Student: The target is choline kinase from Mucilaginibacter.

Target sequence: MVEITNLKSSFKKLGMGAQFIQQAERLGVHTLGDIMKANLPALKQNKEFTYSWYIDVLNLLKKHNLLRKFQERQWS

Starting nanobody sequence: DVQLVESGGGLVQAGGSLRLSCAASGFTGIVLIMYWGRQAPGKGREWVSGIILRVDTIYYADSVKGRFTISRDNAKNTLYLQMNNLKPEDTALYYCAREVSSPRFYDYWGQGTQVTVSS

Co-folded model of the target and the binder:
Amino acid sequence: MVEITNLKSSFKKLGMGAQFIQQAERLGVHTLGDIMKANLPALKQNKEFTYSWYIDVLNLLKKHNLLRKFQERQWS
Amino acid sequence: DVQLVESGGGLVQAGGSLRLSCAASGFTGIVLIMYWGRQAPGKGREWVSGIILRVDTIYYADSVKGRFTISRDNAKNTLYLQMNNLKPEDTALYYCAREVSSPRFYDYWGQGTQVTVSS
Repeated sequence: MVEITNLKSSFKKLGMGAQFIQQAERLGVHTLGDIMKANLPALKQNKEFTYSWYIDVLNLLKKHNLLRKFQERQWS
Repeated sequence: DVQLVESGGGLVQAGGSLRLSCAASGFTGIVLIMYWGRQAPGKGREWVSGIILRVDTIYYADSVKGRFTISRDNAKNTLYLQMNNLKPEDTALYYCAREVSSPRFYDYWGQGTQVTVSS
């Protein structure tokens, strides 16, 4: 069962902390949908893209069963 | 000097098995992702399987699920790919890769090991 509505939910609604949300805002991403569509190589060059923030993203994607699709999209 | 060195490729008949190894050395920083890719002649690169270390997740391409198993040995700093029930379409140059943070993000690739599956 796929939870499609989680792609549009705000990070606050998904339970992410203020630090995560502030970094996401500075990176120009607001939802899981934004992350799934992002140009990840370009984001990784942004100084606001940190190791700890990326790990939080990966954990959030895993929690919502999006991690496999996320990885496959990066190789396309 | 950082290095990723693949081994274990070769010629095998369809239905056979091979185990690939990827020995890593010289790395500093934090390893985020370890994975195997492959490239067949005249085709683009295709991802095969990966481990995302910090979230303890393993994934496989649909084309290899149930036949290939990724694993690692931390003590030997080595990544493995067990390939069973090989098919001619698995013929490719197989390479391992890593994403590392130090503190920027870098991707490293090995030279590859050839796998040829005869019918």

Tutor: All the structures here are modelled, so every effect on binding is a prediction rather than a measurement.

Student: What happens with R54I and V55N in the binder?

Tutor: The pair is predicted to be severely damaging. In the starting parent sequence, binder R54 hydrogen-bonds to target Y51 and lies against I55. Binder V55 rests on target L58 and N59, with a backbone hydrogen bond to K62. The new design cannot be placed reliably, and either change could be responsible.

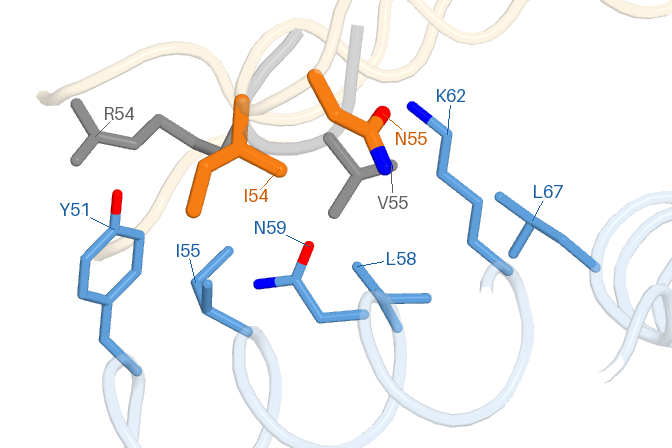
R54I and V55N laid onto the parent pose, with old side chains gray, new ones orange, and target Y51, I55, L58, N59 and K62 blue. In every panel, a dashed line is a polar contact in that particular model; the text counts only contacts that most of the models share.

Student: What about I33L with E99G?

Tutor: This design comes out far behind in the prediction, with no dependable binding arrangement. Binder I33 only grazes the target, whereas E99 forms a salt bridge with target K44 and touches Y54. Glycine can supply neither side-chain interaction, a plausible cost, though I33L may contribute.

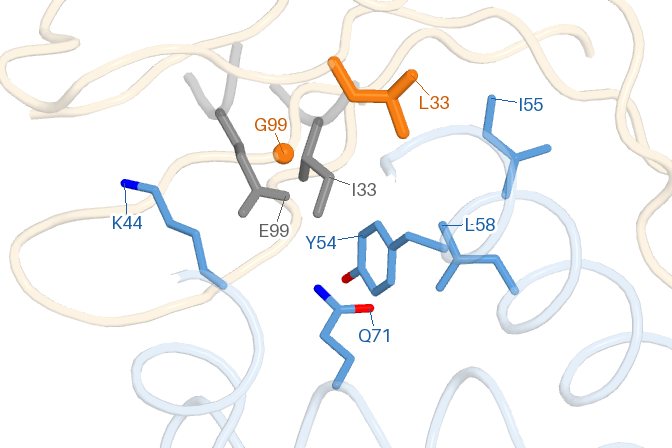
E99G and I33L with target K44, Y54 and Q71.

Student: And I33L with D56G?

Tutor: These are expected to reduce affinity sharply. Binder I33 merely brushes target Y54 and Q71, as binder D56 does target K62. With the new placement uncertain, such light contacts leave the loss unexplained.

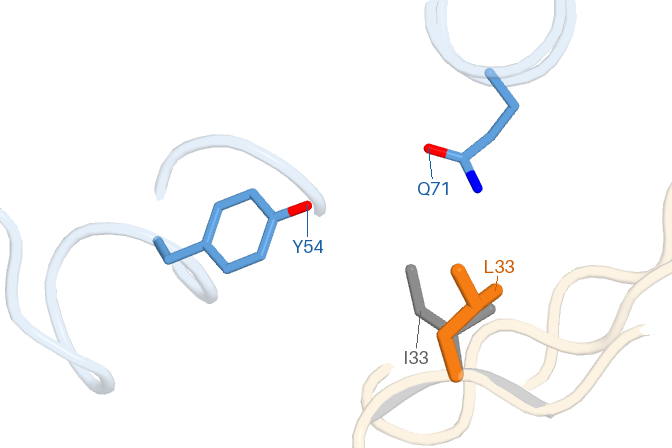
I33L laid onto the parent pose beside target Y54 and Q71.

Student: How do R54K and F105Y fare?

Tutor: They are expected to hurt. Binder F105 nestles among target K44, F49, T50, Y51 and Y54, where an added hydroxyl may fit poorly. Lysine might also miss arginine's hydrogen bond to target Y51, but there is no reliable pose to check.

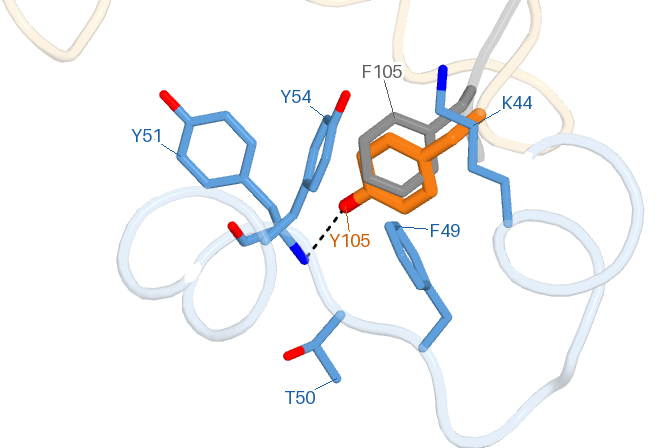
F105Y among target K44, F49, T50, Y51 and Y54.

Student: What does L32N do alone?

Tutor: It is predicted to be damaging. Binder L32 sits against target Y51 and Y54. The new geometry is uncertain, but a polar amide probably covers those rings less well than a hydrocarbon side chain.

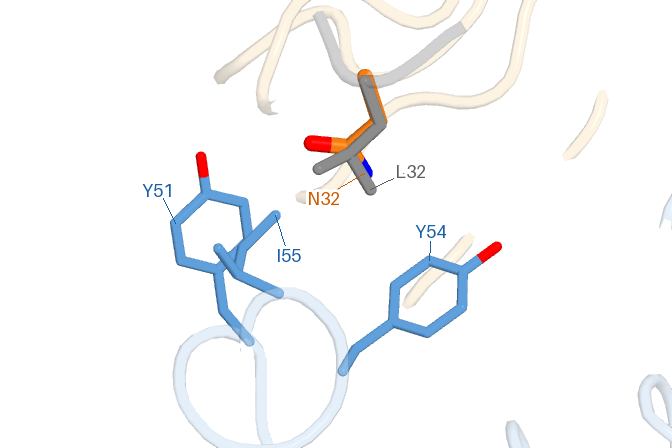
L32N beside target Y51, Y54 and I55.

Student: And R54N alone?

Tutor: That is expected to hurt badly, and no convincing pose emerges. Asparagine is probably too short to reproduce arginine's reach across target Y51 and I55.

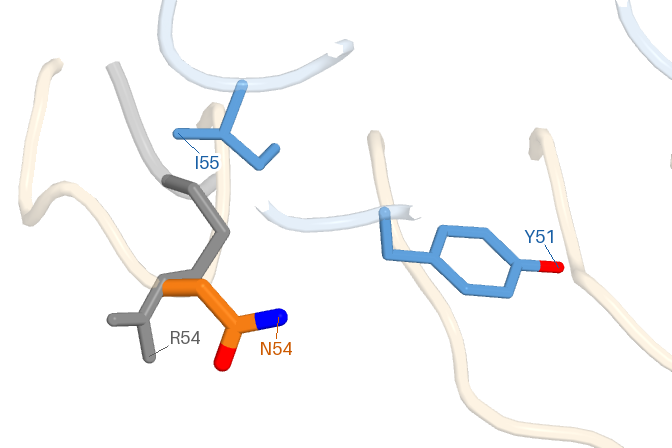
R54N with target Y51 and I55.

Student: What about S101Y?

Tutor: The modelled interface improves, and this design becomes the parent sequence. Serine hardly reaches target Y51, while tyrosine lies against it. The larger side chain plausibly covers that ring better, even though binder F105 loses its own contact with it.

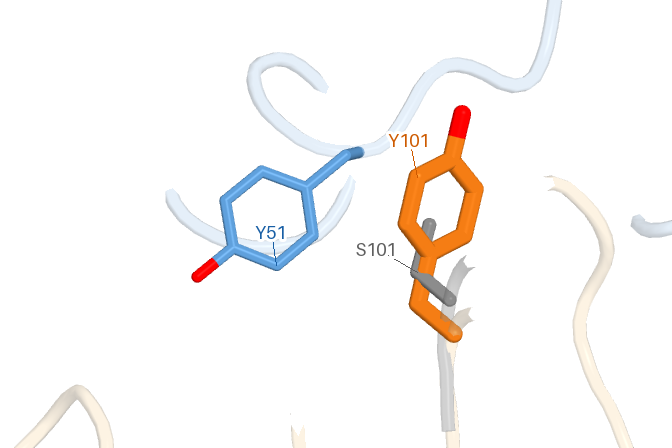
S101Y next to target Y51.

Student: How does V55I compare?

Tutor: It is predicted to be tolerated, without a gain, so the parent sequence keeps valine. Isoleucine retains contact with target L58 and N59 and the backbone hydrogen bond to K62. Packing against that lysine passes to binder T57, so the extra carbon seems to add little.

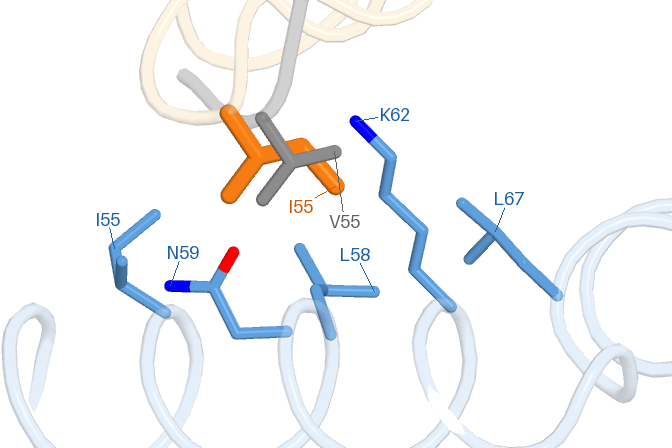
V55I near target L58, N59 and K62.

Student: And L32I?

Tutor: This change is expected to enhance affinity and is carried forward. Both isomers contact target Y51 and Y54. Branching closer to the backbone may fit those rings better, though the contacts themselves show no difference.

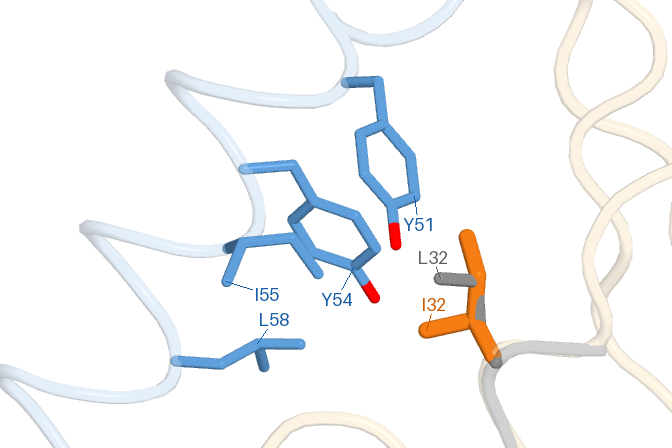
L32I with target Y51, Y54, I55 and L58.

Student: What follows from R54M with Y101M?

Tutor: The modelled interface deteriorates greatly. Yet binder M54 still meets target Y51 and I55, and binder M101 still meets target Y51, just as their predecessors do. The contacts do not account for this result.

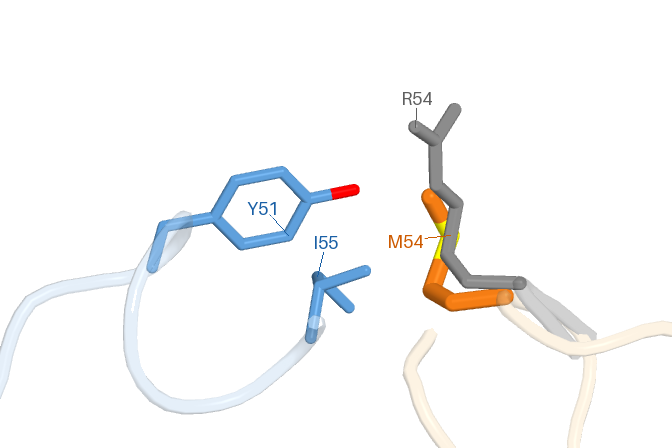
R54M beside target Y51 and I55.

Student: What about F105D?

Tutor: It is predicted to be highly damaging, leaving the binder's position unresolved. Phenylalanine fills the site formed by target K44, F49, T50, Y51 and Y54. Aspartate presumably covers too little of it, and burying a charge is costly, even near a lysine.

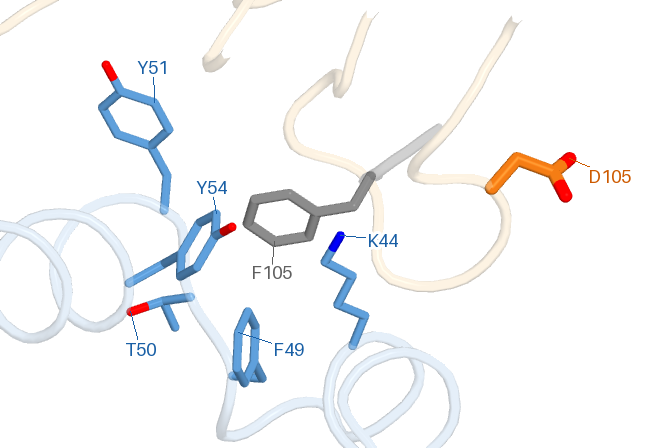
F105D laid onto the parent pose among target K44, F49, T50, Y51 and Y54.

Student: And E99W with D107Q?

Tutor: In the prediction, this design falls far behind. Binder E99 pairs with target K44 and hydrogen-bonds to Y54, while binder D107 just reaches the same lysine. Removing both negative charges may leave it without a partner, and tryptophan may crowd the site, although the new arrangement is unclear.

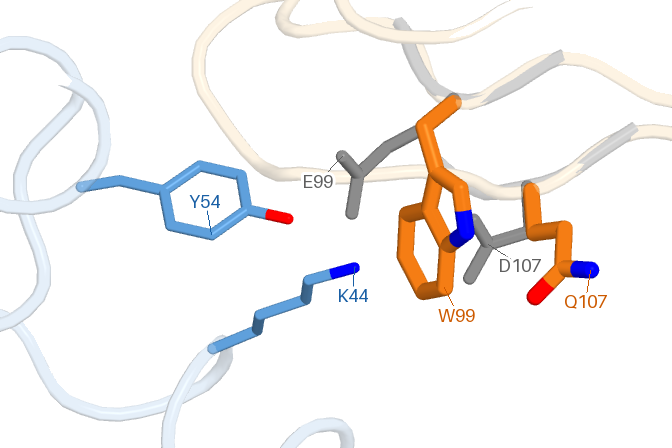
E99W and D107Q laid onto the parent pose near target K44 and Y54.

Student: How do I32L and Y59F do?

Tutor: They are expected to reduce affinity. Both positions keep their partners, but binder E99 loses its hydrogen bond to target Y54, and binder R45 and V55 lose packing against target W75 and K62, respectively. Undoing L32I plausibly contributes, while the share due to Y59F is unknown.

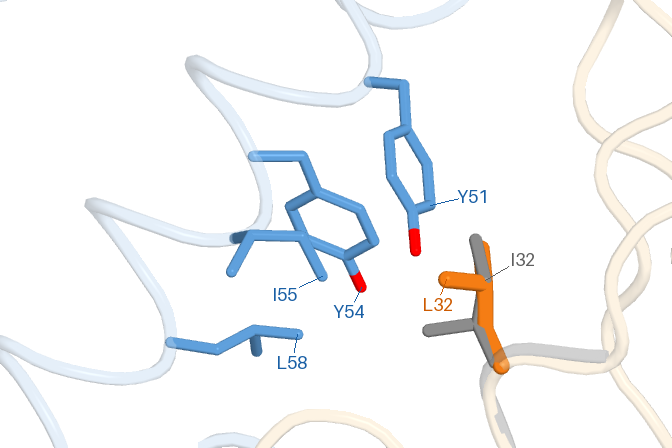
I32L with target Y51, Y54, I55 and L58.

Student: What about I52H with F105Q?

Tutor: The design comes out well behind in the prediction. At binder position 52, histidine keeps target L67 but loses Q71, and binder Q105 makes no lasting contact. Binder Y101 picks up target F49 and T50, apparently too little to compensate.

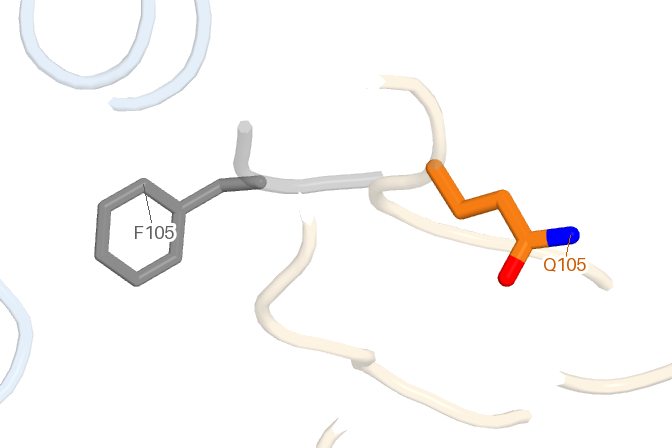
F105Q with the old binder laid onto the new pose and no target residue close enough to draw.

Student: And I52Y with Y59N?

Tutor: Together they are predicted to be advantageous, and both enter the parent sequence. Binder Y52 keeps target L67 and Q71, reaches L58 and adds a hydrogen bond to Q71. Binder N59 retains target R68 but gives up L67. The new bond may help, but neither change can take sole credit.

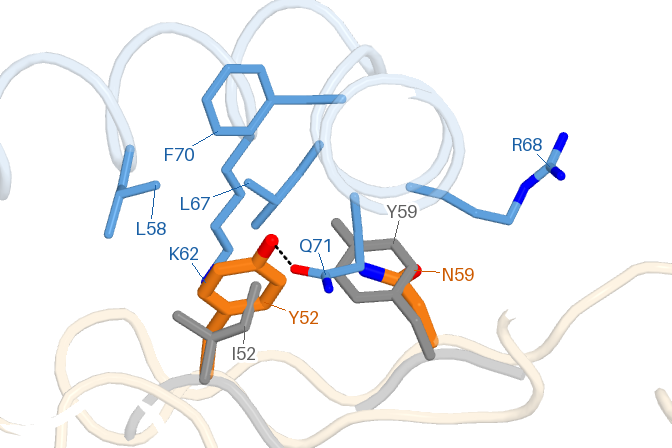
I52Y and Y59N among target L58, L67, R68 and Q71.

Student: What does I33N do?

Tutor: It comes out about level in the prediction and is not kept. Asparagine hydrogen-bonds to target Q71, which isoleucine only skims, but binder Y52 loses its bond to that residue. One bond seems simply to replace another.

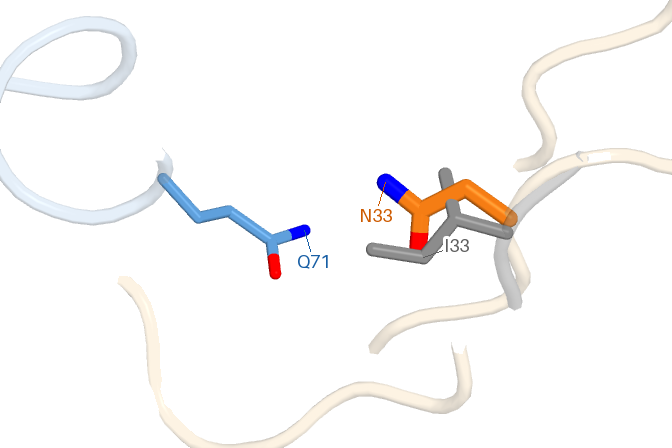
I33N beside target Q71.

Student: What about Y52I with R54M?

Tutor: These are predicted to be tolerated, with no clear gain, so the parent sequence stands. Binder I52 loses target L58 and the hydrogen bond to Q71, while binder M54 preserves contact with target I55. Gains elsewhere, including a backbone hydrogen bond between binder W47 and target S76, may compensate. This hints that Y101M drives the earlier loss alongside R54M, though the backgrounds differ.

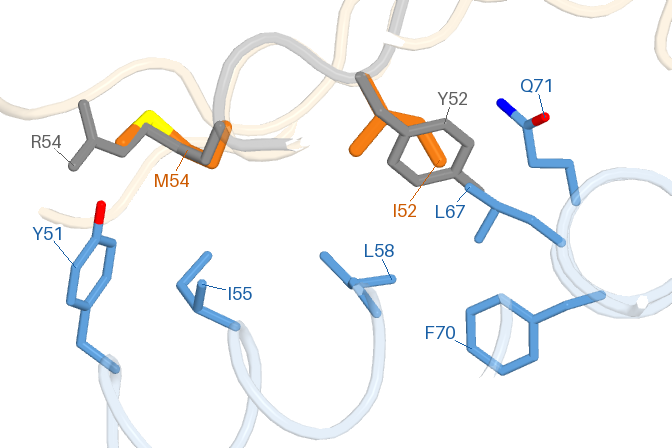
Y52I and R54M with target Y51, I55, L58, L67 and Q71.

Student: And Y52S with Y101R?

Tutor: This pair is expected to help and is carried forward. Binder S52 hydrogen-bonds to target Q71 without tyrosine's packing, and binder R101 maintains contact with target Y51. Binder I33 gains target W75, binder R45 shifts from W75 to target S76, and binder W47 gains a backbone hydrogen bond to S76. A smaller residue may let that region settle differently, but the two effects cannot be separated.

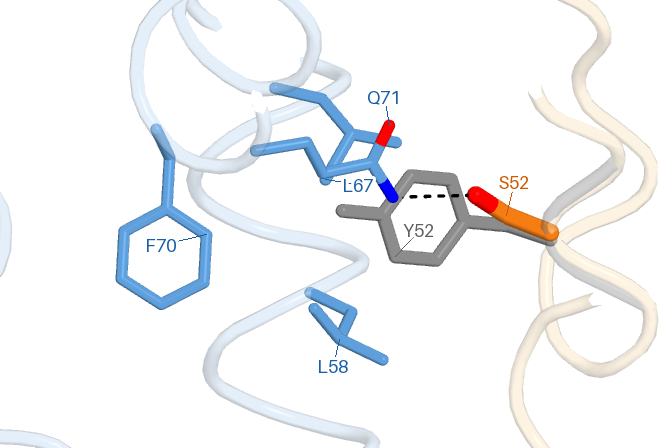
Y52S near target L58, L67, F70 and Q71.

Student: How do R104S and F105Q fare?

Tutor: The modelled interface deteriorates severely. Binder R104 hydrogen-bonds to the backbone of target K44 and Q45, next to the aromatic site that binder F105 occupies. Neither replacement holds a stable contact, so the loop probably loses its grip there.

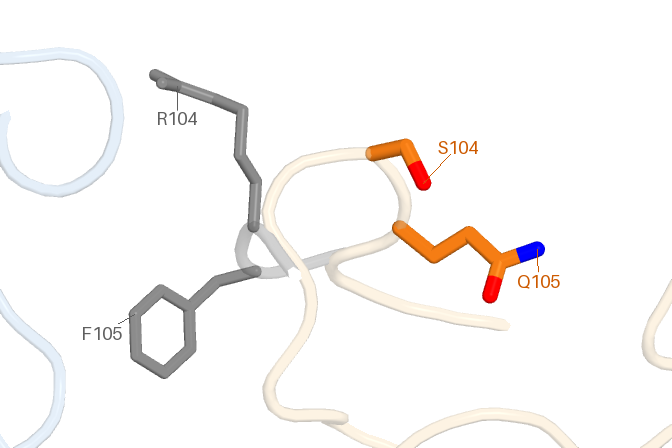
F105Q and R104S with the old binder laid onto the new pose and no target residue near enough to show.

Student: Which design is best overall?

Tutor: The one carrying L32I, I52S, Y59N and S101R, which comes out far ahead of the start in the prediction.

Its sequence is: DVQLVESGGGLVQAGGSLRLSCAASGFTGIVIIMYWGRQAPGKGREWVSGISLRVDTINYADSVKGRFTISRDNAKNTLYLQMNNLKPEDTALYYCAREVRSPRFYDYWGQGTQVTVSS

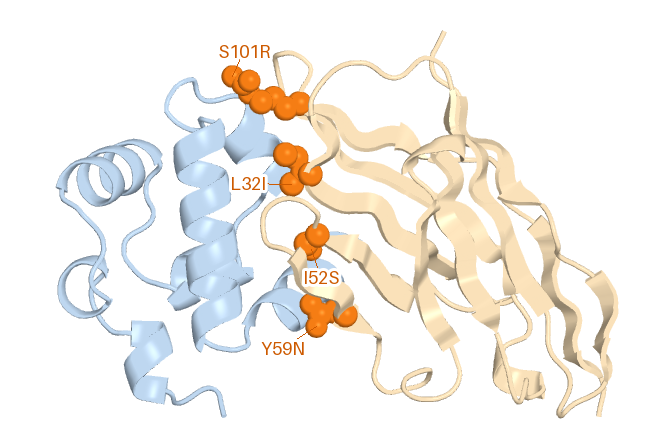
The whole final complex, with the target pale blue, the binder pale orange and side chains that differ from the start as orange spheres.

Student: So what does this target want from a binder?

Tutor: The predictions favor covering target Y51 and Y54 with phenylalanine at binder position 105, isoleucine at 32, and tyrosine or arginine at 101. Nearby, binder E99 and D107 supply negative charge for target K44, and binder R104 holds its backbone. A long side chain at binder position 54 appears to suit target I55, and valine or isoleucine at binder position 55 suits target L58 and N59.

Around target R68 and Q71, the favored design has small polar residues at binder positions 52 and 59. Binder D62 pairs with target R68, and the rings of binder Y35 and W47 meet target W75.

The predictions argue against asparagine at binder position 32 or 54 and against aspartate at 105. Every other design that replaces binder F105 or E99, or carries I33L, also falls behind, although that evidence comes from paired changes.